The target is the cobalamin biosynthesis protein CbiX from Bacillota, or possibly one domain of it.

Target sequence: MKKGLMILAHGSKVDETDQIMTKYLEAVSASVNYDQVEKAYLQMMLPSVEMAFLKFHEMNVRDLTILPFFIFNGNHIRMDIPAKLEEMTQLYPEVKIRLLENIGFDQKMADLIIERVAI

Starting nanobody, numbered sequentially along the chain: QVQLVQSGGGLVQAGGSLRLSCAASVRLPSSMVMGWYRQAPGKQRELVADIYSGGLERYADSGKGRFTISRDNAKNTVYLQMNRLKPEDTAVYYCHARDTENEDIQAWGQGTQVTVSS

Folding the sequences together gives this model.
């Protein structure tokens, strides 16, 4: 069974968002045990969640893990993402979908901040 | 009024496995999500995993790669398979059900102690 990883971000109107996501996707893809890694956006940018699902399905991915690339637990994390993914379970009943917790607090993120602000 | 009855739990050595079960007293509508939270002494109750009626599984980081949630709709039961247990997994585990359309509608199981010894 092929395993997919979707890294899911909000999206924005600023092209730099996609450049940053592409860099993270490349770094992650080089180091993870997944057959296919894709980025996706909730709004404003492509690929959309629907487009990424279609690509995974066409590549015969049937076990899909989704990481929301969000720090905070806003309405997107609590409501919009689960609702969208429930739609996807109905459209792709043969695909097992696993939603991970968003980034939130992580000591590695705190360490990055400490490093960046060091005088 | 949904009642949730838990089974499983207990004492296990580090590296061991346990399977928790939670049976609902009635057939749950498709708007209900079932899962587990845990609470260690002195800490807030935290999500471990939950599963939507359509099969979407959601996992907290704390058990990633070690815990698996599943459900048997015919038995109105959800299961949490916990593998490679660590002393940090020691907590009271609570089965939980909530309505996705009204988060104030929810039910909790009685809780079960999981103790992982080194």
């Amino acid at each position: 069974m092929k395993k997919g990883l979707m890294i899911l971000a909000h999206g924005s109107k600023v092209d730099e968002t996609d450049q940053i996501m592409t860099k993270y996707l490349e770094a992650v893809s080089a180091s993870v045990n997944y057959d296919q890694v894709e980025k996706a956006y909730l709004q404003m940018m492509l690929p959309s969640v629907e487009m990424a699902f279609l690509k995974f399905h066409e590549m015969n991915v049937r076990d899909l893990t989704i990481l929301p690339f969000f720090i905070f637990n806003g309405n997107h994390i609590r409501m919009d993402i689960p609702a969208k993914l429930e739609e996807m379970t109905q459209l792709y009943p043969e695909v097992k979908i696993r939603l991970l917790e968003n980034i939130g607090f992580d000591q590695k993120m705190a360490d990055l901040i400490i490093e960046r602000v060091a005088i | 009024q949904v009642q949730l009855v838990q089974s499983g739990g207990g004492l296990v050595q580090a590296g061991g496995s346990l399977r928790l079960s939670c049976a609902a007293s009635v057939r749950l509508p498709s708007s209900m999500v079932m899962g587990w939270y845990r609470q260690a002494p002195g800490k807030q109750r935290e999500l471990v995993a939950d599963i939507y009626s359509g099969g979407l599984e959601r996992y907290a980081d704390s058990g990633k790669g070690r815990f698996t949630i599943s459900r048997d709709n015919a038995k109105n039961t959800v299961y949490l398979q916990m593998n490679r247990l660590k002393p940090e997994d020691t907590a009271v585990y609570y089965c939980h059900a909530r309505d996705t359309e009204n988060e104030d509608i929810q039910a909790w199981g009685q809780g079960t102690q999981v103790t992982v010894s080194s």

Every structure here is computed, and every statement about binding rests on a prediction rather than a measurement.

Problem: How does G54S+R58K+Y59T, in the binder's CDR2, change the starting design?

Solution: Predicted affinity decreases, so the starting design is kept. Its Y59 rests against target R98 and forms backbone hydrogen bonds with target L99 and E101, while its R58 lies against target L99. The mutant has no reliable modelled pose. Threonine offers less packing surface than tyrosine, but any of the mutations could be responsible.

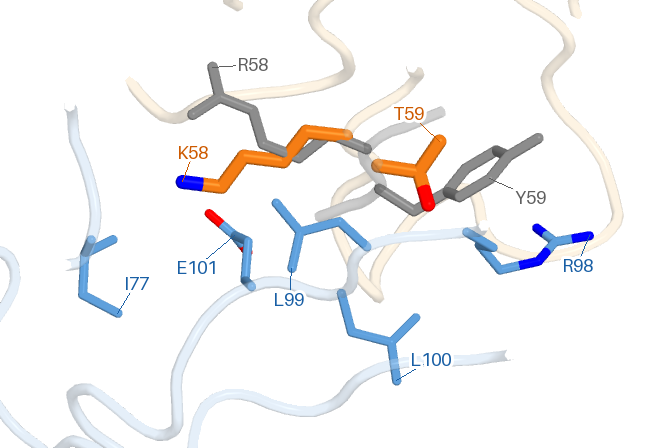
Binder Y59T and R58K near target R98, L99 and E101, with old side chains in gray, new ones in orange and target residues in blue. Each close-up shows one of several predicted models, with close polar atoms joined by dashes; the text counts only contacts that most of the models share.

Problem: What does Y52I+R58Y+Y59D do to the starting design?

Solution: Predicted affinity is far lower, and the mutant is dropped. Binder Y52 originally covers P82 and E86 on a target helix. The mutant cannot be placed with confidence, perhaps because it gives up the rings at both 52 and 59 and brings a negative charge near target E101.

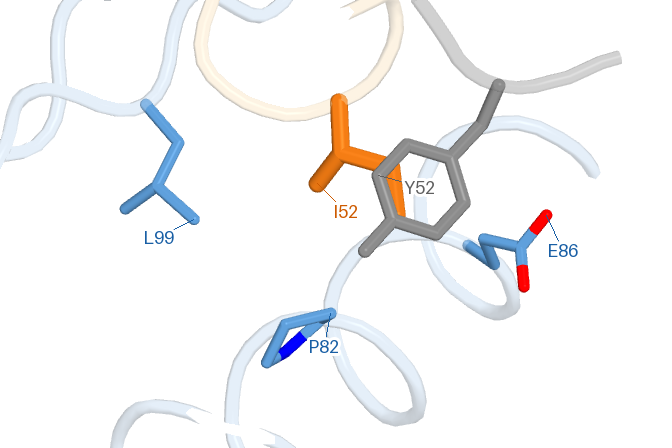
Binder Y52I near target P82 and E86, with the mutant overlaid on the earlier pose.

Problem: How does the starting design respond to R58L+Y59W?

Solution: Predicted affinity increases, making this the best design so far. Where binder R58 met target L99, leucine also reaches L100 and E101, plausibly a better match for a largely nonpolar patch. Binder W59 preserves the tyrosine's packing on target R98 and its backbone bonds. In the binder's framework, L47 and A60 now contact target E101, while D61 loses its hydrogen bond to it.

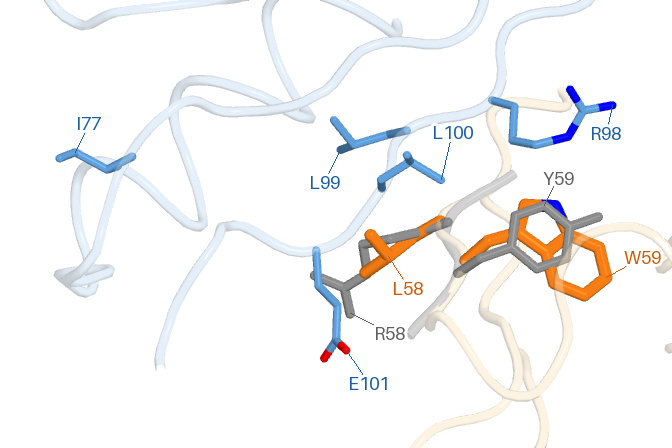
Binder R58L and Y59W beside target I77 and R98 through E101.

Problem: With R58L+Y59W carried forward, what is the effect of D50E+G55N+R98Y+E103A?

Solution: This mutant is expected to be a stronger binder and becomes the best design so far. Binder G55 had no lasting contact, whereas N55 hydrogen-bonds to the backbone of target V95, lies against K96 and pairs its own backbone with I97. In CDR3, R98Y removes a positive charge near target R78, which may relieve repulsion. The new E50, Y98 and A103 make no persistent contacts, and binder L56 leaves target P82. No mutation can be credited alone.

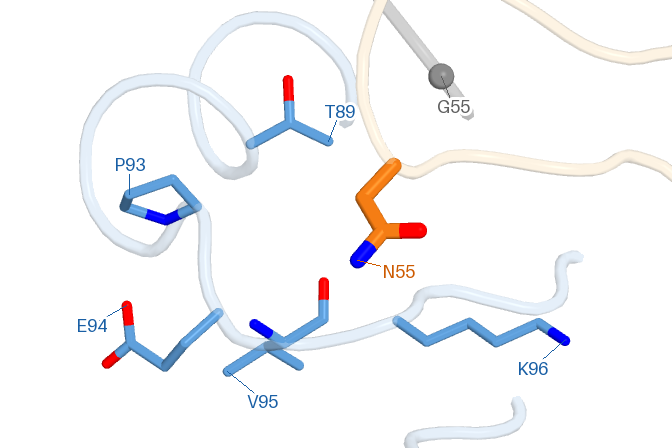
Binder G55N beside target P93, E94, V95 and K96.

Problem: What happens when G54S+N55W+W59M is added to the best design so far?

Solution: Predicted affinity decreases sharply, and no dependable pose remains. Tryptophan cannot reproduce the small amide with which binder N55 bonds to target V95, and methionine lacks the flat face that binder W59 presents to target R98. Either loss may contribute.

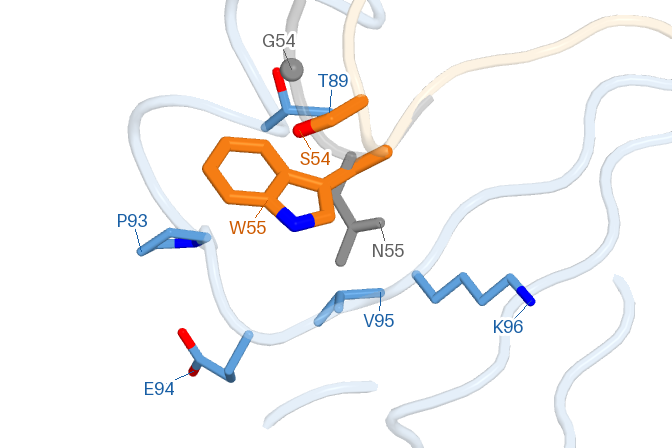
Binder N55W and G54S near target T89, V95 and K96.

Problem: Returning to the best design so far, how does S53P+G54S+E57R+W59Y fare?

Solution: A much weaker binder is expected, with an uncertain pose. Binder E57 forms a salt bridge with target K96 and backbone bonds with I97 and L99. Arginine would turn that attraction into repulsion, and proline at 53 may also distort CDR2.

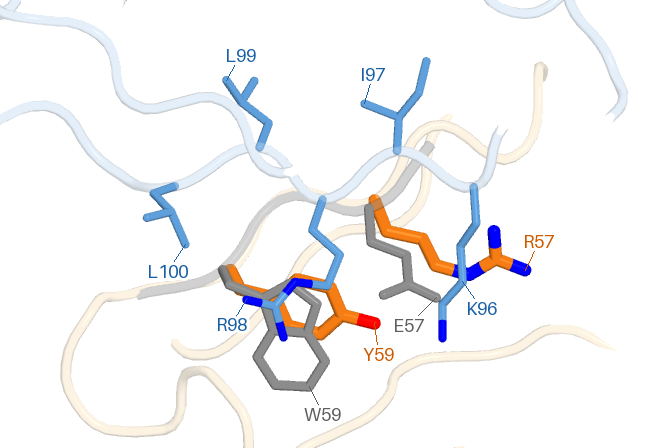
Binder W59Y and E57R along target K96 through L100.

Problem: N55G+L58R+W59Y+A103E restores several starting residues. How does it compare with the best design so far?

Solution: Its predicted affinity is much lower. It removes the binder amide that bonds to target V95 and replaces the leucine against target L99. Yet the starting design has a defined interface with these same residues and this mutant does not, so the contacts explain the result only partly.

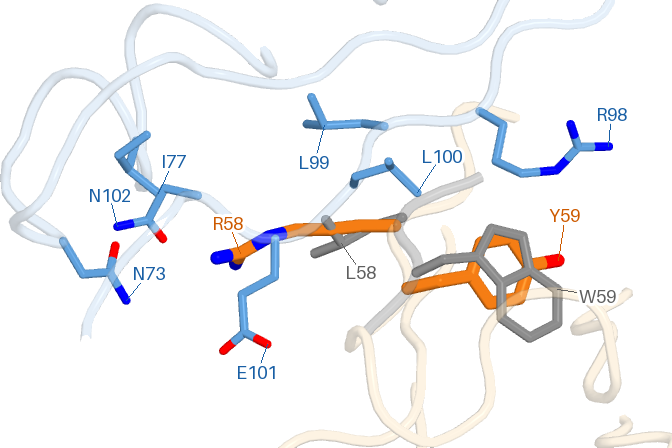
Binder W59Y and L58R near target I77, R98, L99 and E101.

Problem: What follows from making S53D+N55Y+E57D in the best design so far?

Solution: There is a large decrease in predicted affinity, and the model settles on no clear arrangement. Aspartate at binder 57 keeps the charge but may be too short to reach target K96. Binder D53 would put an acid beside target E86, and Y55 gives up the amide that bonds to target V95.

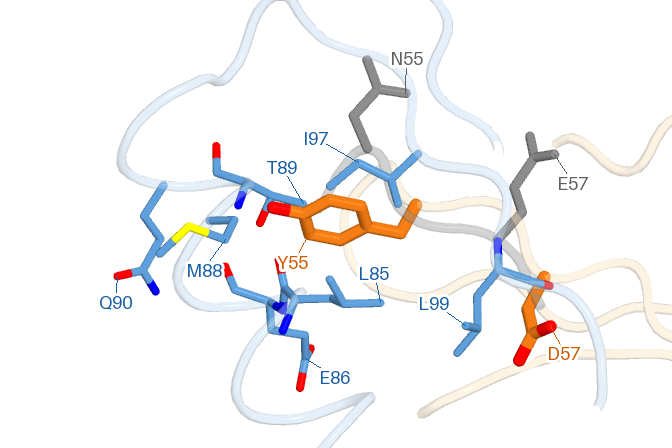
Binder N55Y and E57D near target L85, T89, I97 and L99, with the mutant overlaid on the earlier pose.

Problem: Does Y52R+N55S+E57M raise or lower the predicted affinity of the best design so far?

Solution: It lowers it greatly, leaving no trustworthy pose. Binder R52 could in principle pair with target E86, but it lacks the ring that covers P82. Methionine at binder 57 cannot form the salt bridge to target K96, and serine at 55 has less reach than asparagine.

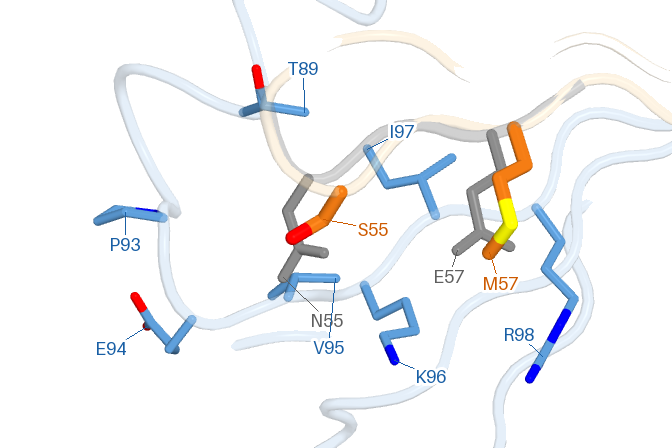
Binder N55S and E57M near target V95, K96, I97 and R98.

Problem: How does the best design so far respond to N55F+L58V+W59L?

Solution: The mutant is expected to be a far weaker binder, and its placement is unresolved. Binder F55 has no side-chain group to hydrogen-bond with target V95, while V58 and L59 offer less surface to target L99 and R98. Nonpolar character alone seems insufficient along this strand.

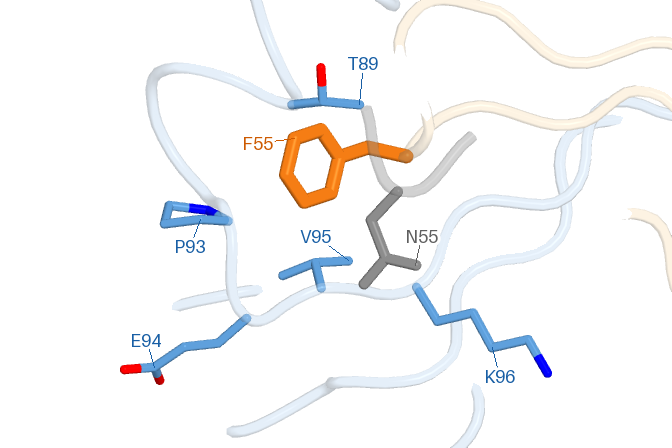
Binder N55F beside target T89, V95 and K96.

Problem: What does N55Y+W59Q do to the best design so far?

Solution: Predicted affinity decreases steeply, with no convincing pose. A ring replaces the amide facing target V95, and an amide replaces the ring on target R98. The backbone at both binder positions could still form hydrogen bonds, which suggests that side chains help hold the pairing in place.

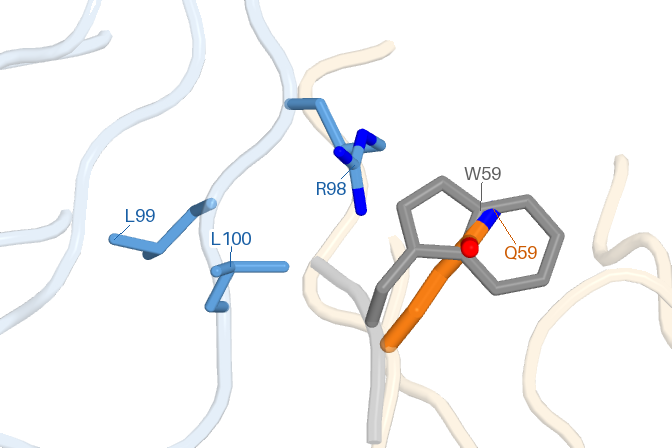
Binder W59Q beside target R98, L99 and L100.

Problem: Where does Y52I+S53F stand against the best design so far?

Solution: It stands far lower in predicted affinity and yields no reliable complex. Isoleucine may cover target P82 and E86 less well than tyrosine does. Binder S53 only grazes target E86, so a bulky phenylalanine there could crowd the helix.

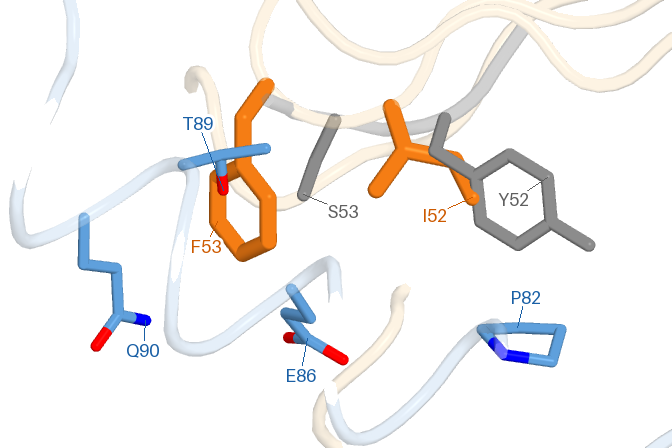
Binder S53F and Y52I near target P82, E86 and T89.

Problem: What is expected when the best design so far receives N55S+L56V?

Solution: Predicted affinity is much lower. Binder S55 merely brushes the target, without the asparagine's bonds to V95 and I97 or its packing on K96. Binder V56 meets the same target residues as leucine did: L85, E86 and I97. New contacts from binder G54 to target E86 and binder L58 to target E101 do not compensate. The contacts point to position 55, although the smaller valine may also fill its site less well.

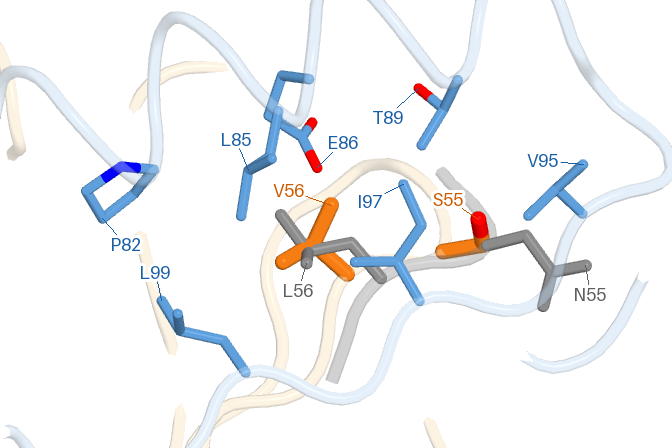
Binder L56V and N55S among target L85, E86, V95 and I97.

Problem: How does S53Q+L56D affect the best design so far?

Solution: It is expected to be a much weaker binder, with no well-defined pose. Binder L56 sits against target L85 and I97, between helix and strand. Aspartate would bring a charge into that nonpolar site, next to the acidic target E86. This is a likely penalty, though the effect of S53Q cannot be separated.

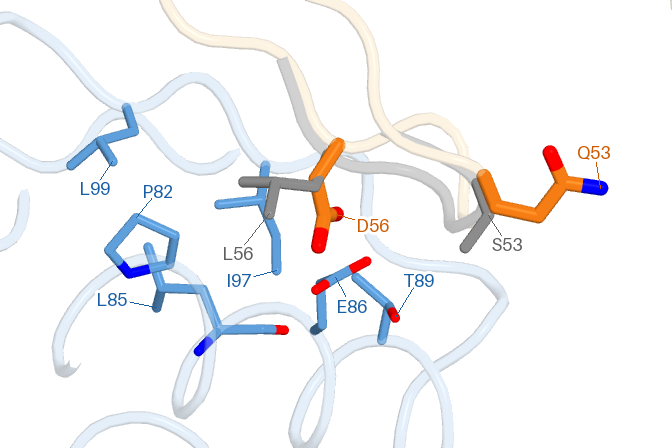
Binder L56D and S53Q near target L85, E86 and I97, with the mutant overlaid on the earlier pose.

Problem: What comes of introducing Y52L+G54M into the best design so far?

Solution: Predicted affinity decreases. Binder L52 keeps the contact with target P82 but loses E86, and M54 finds no stable partner where glycine skimmed target T89. Binder N55 now lies against T89 and bonds to the backbone of target P93 instead of V95, suggesting that the loop has shifted.

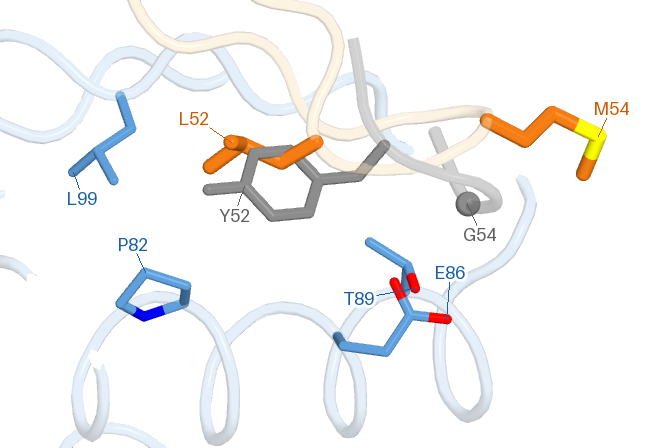
Binder Y52L and G54M near target P82, E86 and T89.

Problem: How does E50D+D99N+T100I compare with the best design so far?

Solution: Predicted affinity is higher, and these mutations are carried forward. None of the old residues held a steady contact. Now binder D50 forms a salt bridge with target R78, I100 sets a nonpolar side chain against target P82 and A83, and N99 lightly touches target M79. Binder Y37 also gains a hydrogen bond to R78, and the backbones of binder S53 and G54 bond to target E86. The starting design had D50 without this bridge, so its value probably depends on the surrounding residues.

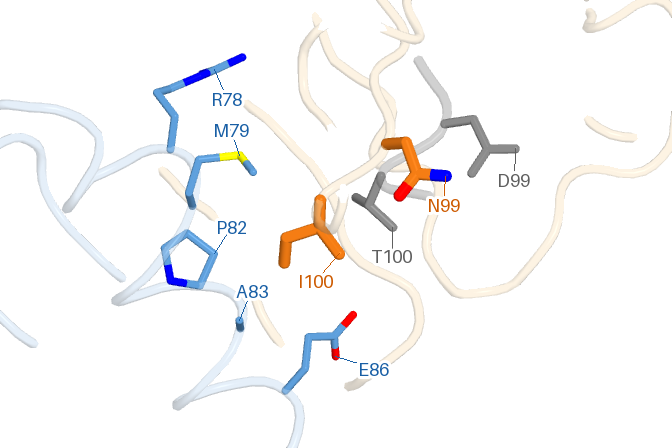
Binder T100I and D99N beside target R78, M79, P82 and A83.

Problem: Building on that design, what does D50Y+N55H+L58R+Y98Q do?

Solution: Predicted affinity decreases greatly, and the pose becomes uncertain. The mutant removes the acid paired with target R78, along with binder Y98, which by now lies against R78 and hydrogen-bonds to its backbone. It also replaces the amide at binder 55 and puts a charge where binder L58 meets target I77, L99, L100 and E101. Any of these could matter.

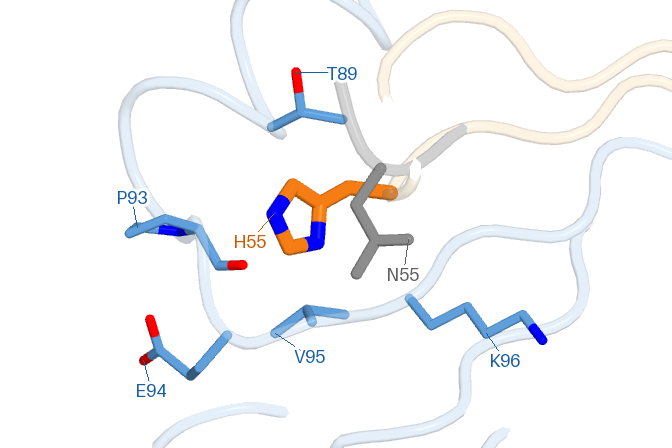
Binder N55H beside target P93, V95 and K96.

Problem: How does the best design so far fare with Y52H+N55R+Y98F?

Solution: A far weaker binder is expected, and no confident placement emerges. Binder F98 retains a ring but has no hydroxyl to offer the backbone of target R78. Histidine at 52 gives target P82 and E86 a smaller ring, and arginine at 55 brings a like charge toward target K96.

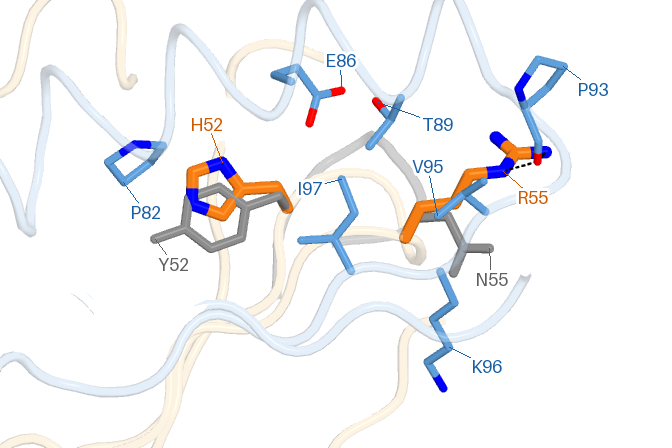
Binder N55R and Y52H near target P82, E86, V95 and K96.

Problem: What is the effect of S30Y+Y52D+E57K+Y98R on the best design so far?

Solution: Predicted affinity is far lower, with no credible pose. Binder D52 would face target E86, binder K57 target K96, and binder R98 target R78, each a pairing of like charges that may repel. The role of S30Y, at a CDR1 position that only brushes target E86, is unclear.

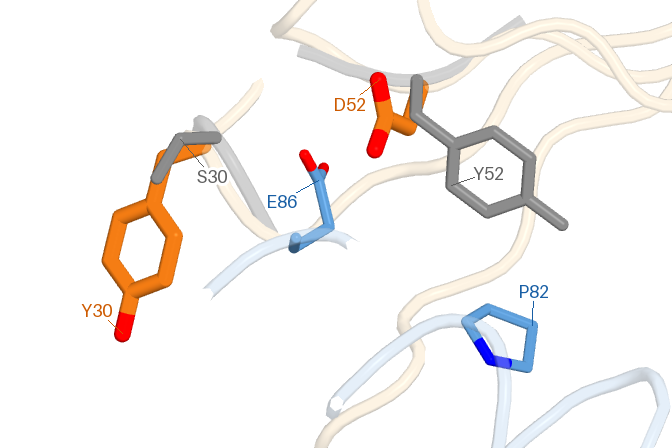
Binder Y52D and S30Y near target P82 and E86, with the mutant overlaid on the earlier pose.

The best design overall carries G55N+R58L+Y59W+R98Y+D99N+T100I+E103A, with position 50 back at its original aspartate. Its modelled interface is confident, and its predicted affinity is far higher than that of the starting design.

Final sequence: QVQLVQSGGGLVQAGGSLRLSCAASVRLPSSMVMGWYRQAPGKQRELVADIYSGNLELWADSGKGRFTISRDNAKNTVYLQMNRLKPEDTAVYYCHAYNIENADIQAWGQGTQVTVSS

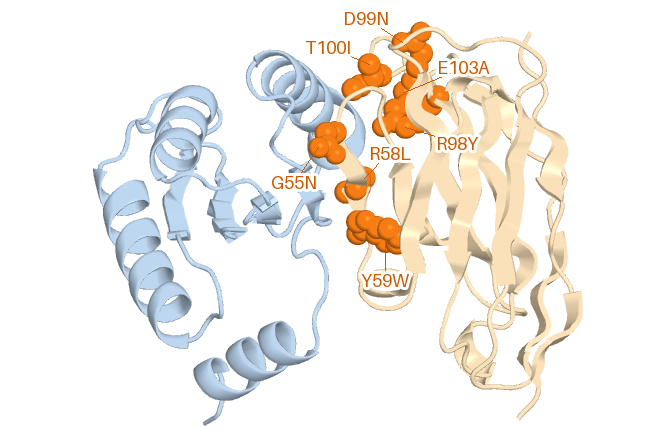
The whole final complex, with the target in pale blue, the binder in pale orange and side chains that differ from the start as orange spheres.

The predictions favor a binder whose CDR2 pairs backbone to backbone with target I97, L99 and E101. Along this stretch they favor asparagine at binder 55 for the backbone of target V95, leucine at 56 for target L85 and I97, and glutamate at 57 for target K96. Leucine at binder 58 suits the patch around target I77 and L99, and a large aromatic at 59 suits target R98.

On the helical side, they favor tyrosine at binder 52 over target P82 and E86, with small residues at 53 and 54 whose backbones bond to E86. Target R78 is met by an acid and hydrogen-bonding tyrosines: binder D50, Y37 and Y98. Nonpolar binder I100 and A103 cover target P82, A83 and M79.

The predictions disfavor like charges opposite target R78, E86 and K96, a charge at binder 56, bulky residues at 53 through 55, and loss of the rings at 52 and 59. Because every mutant combines several mutations, these preferences are inferred from combinations and are not established for any one position.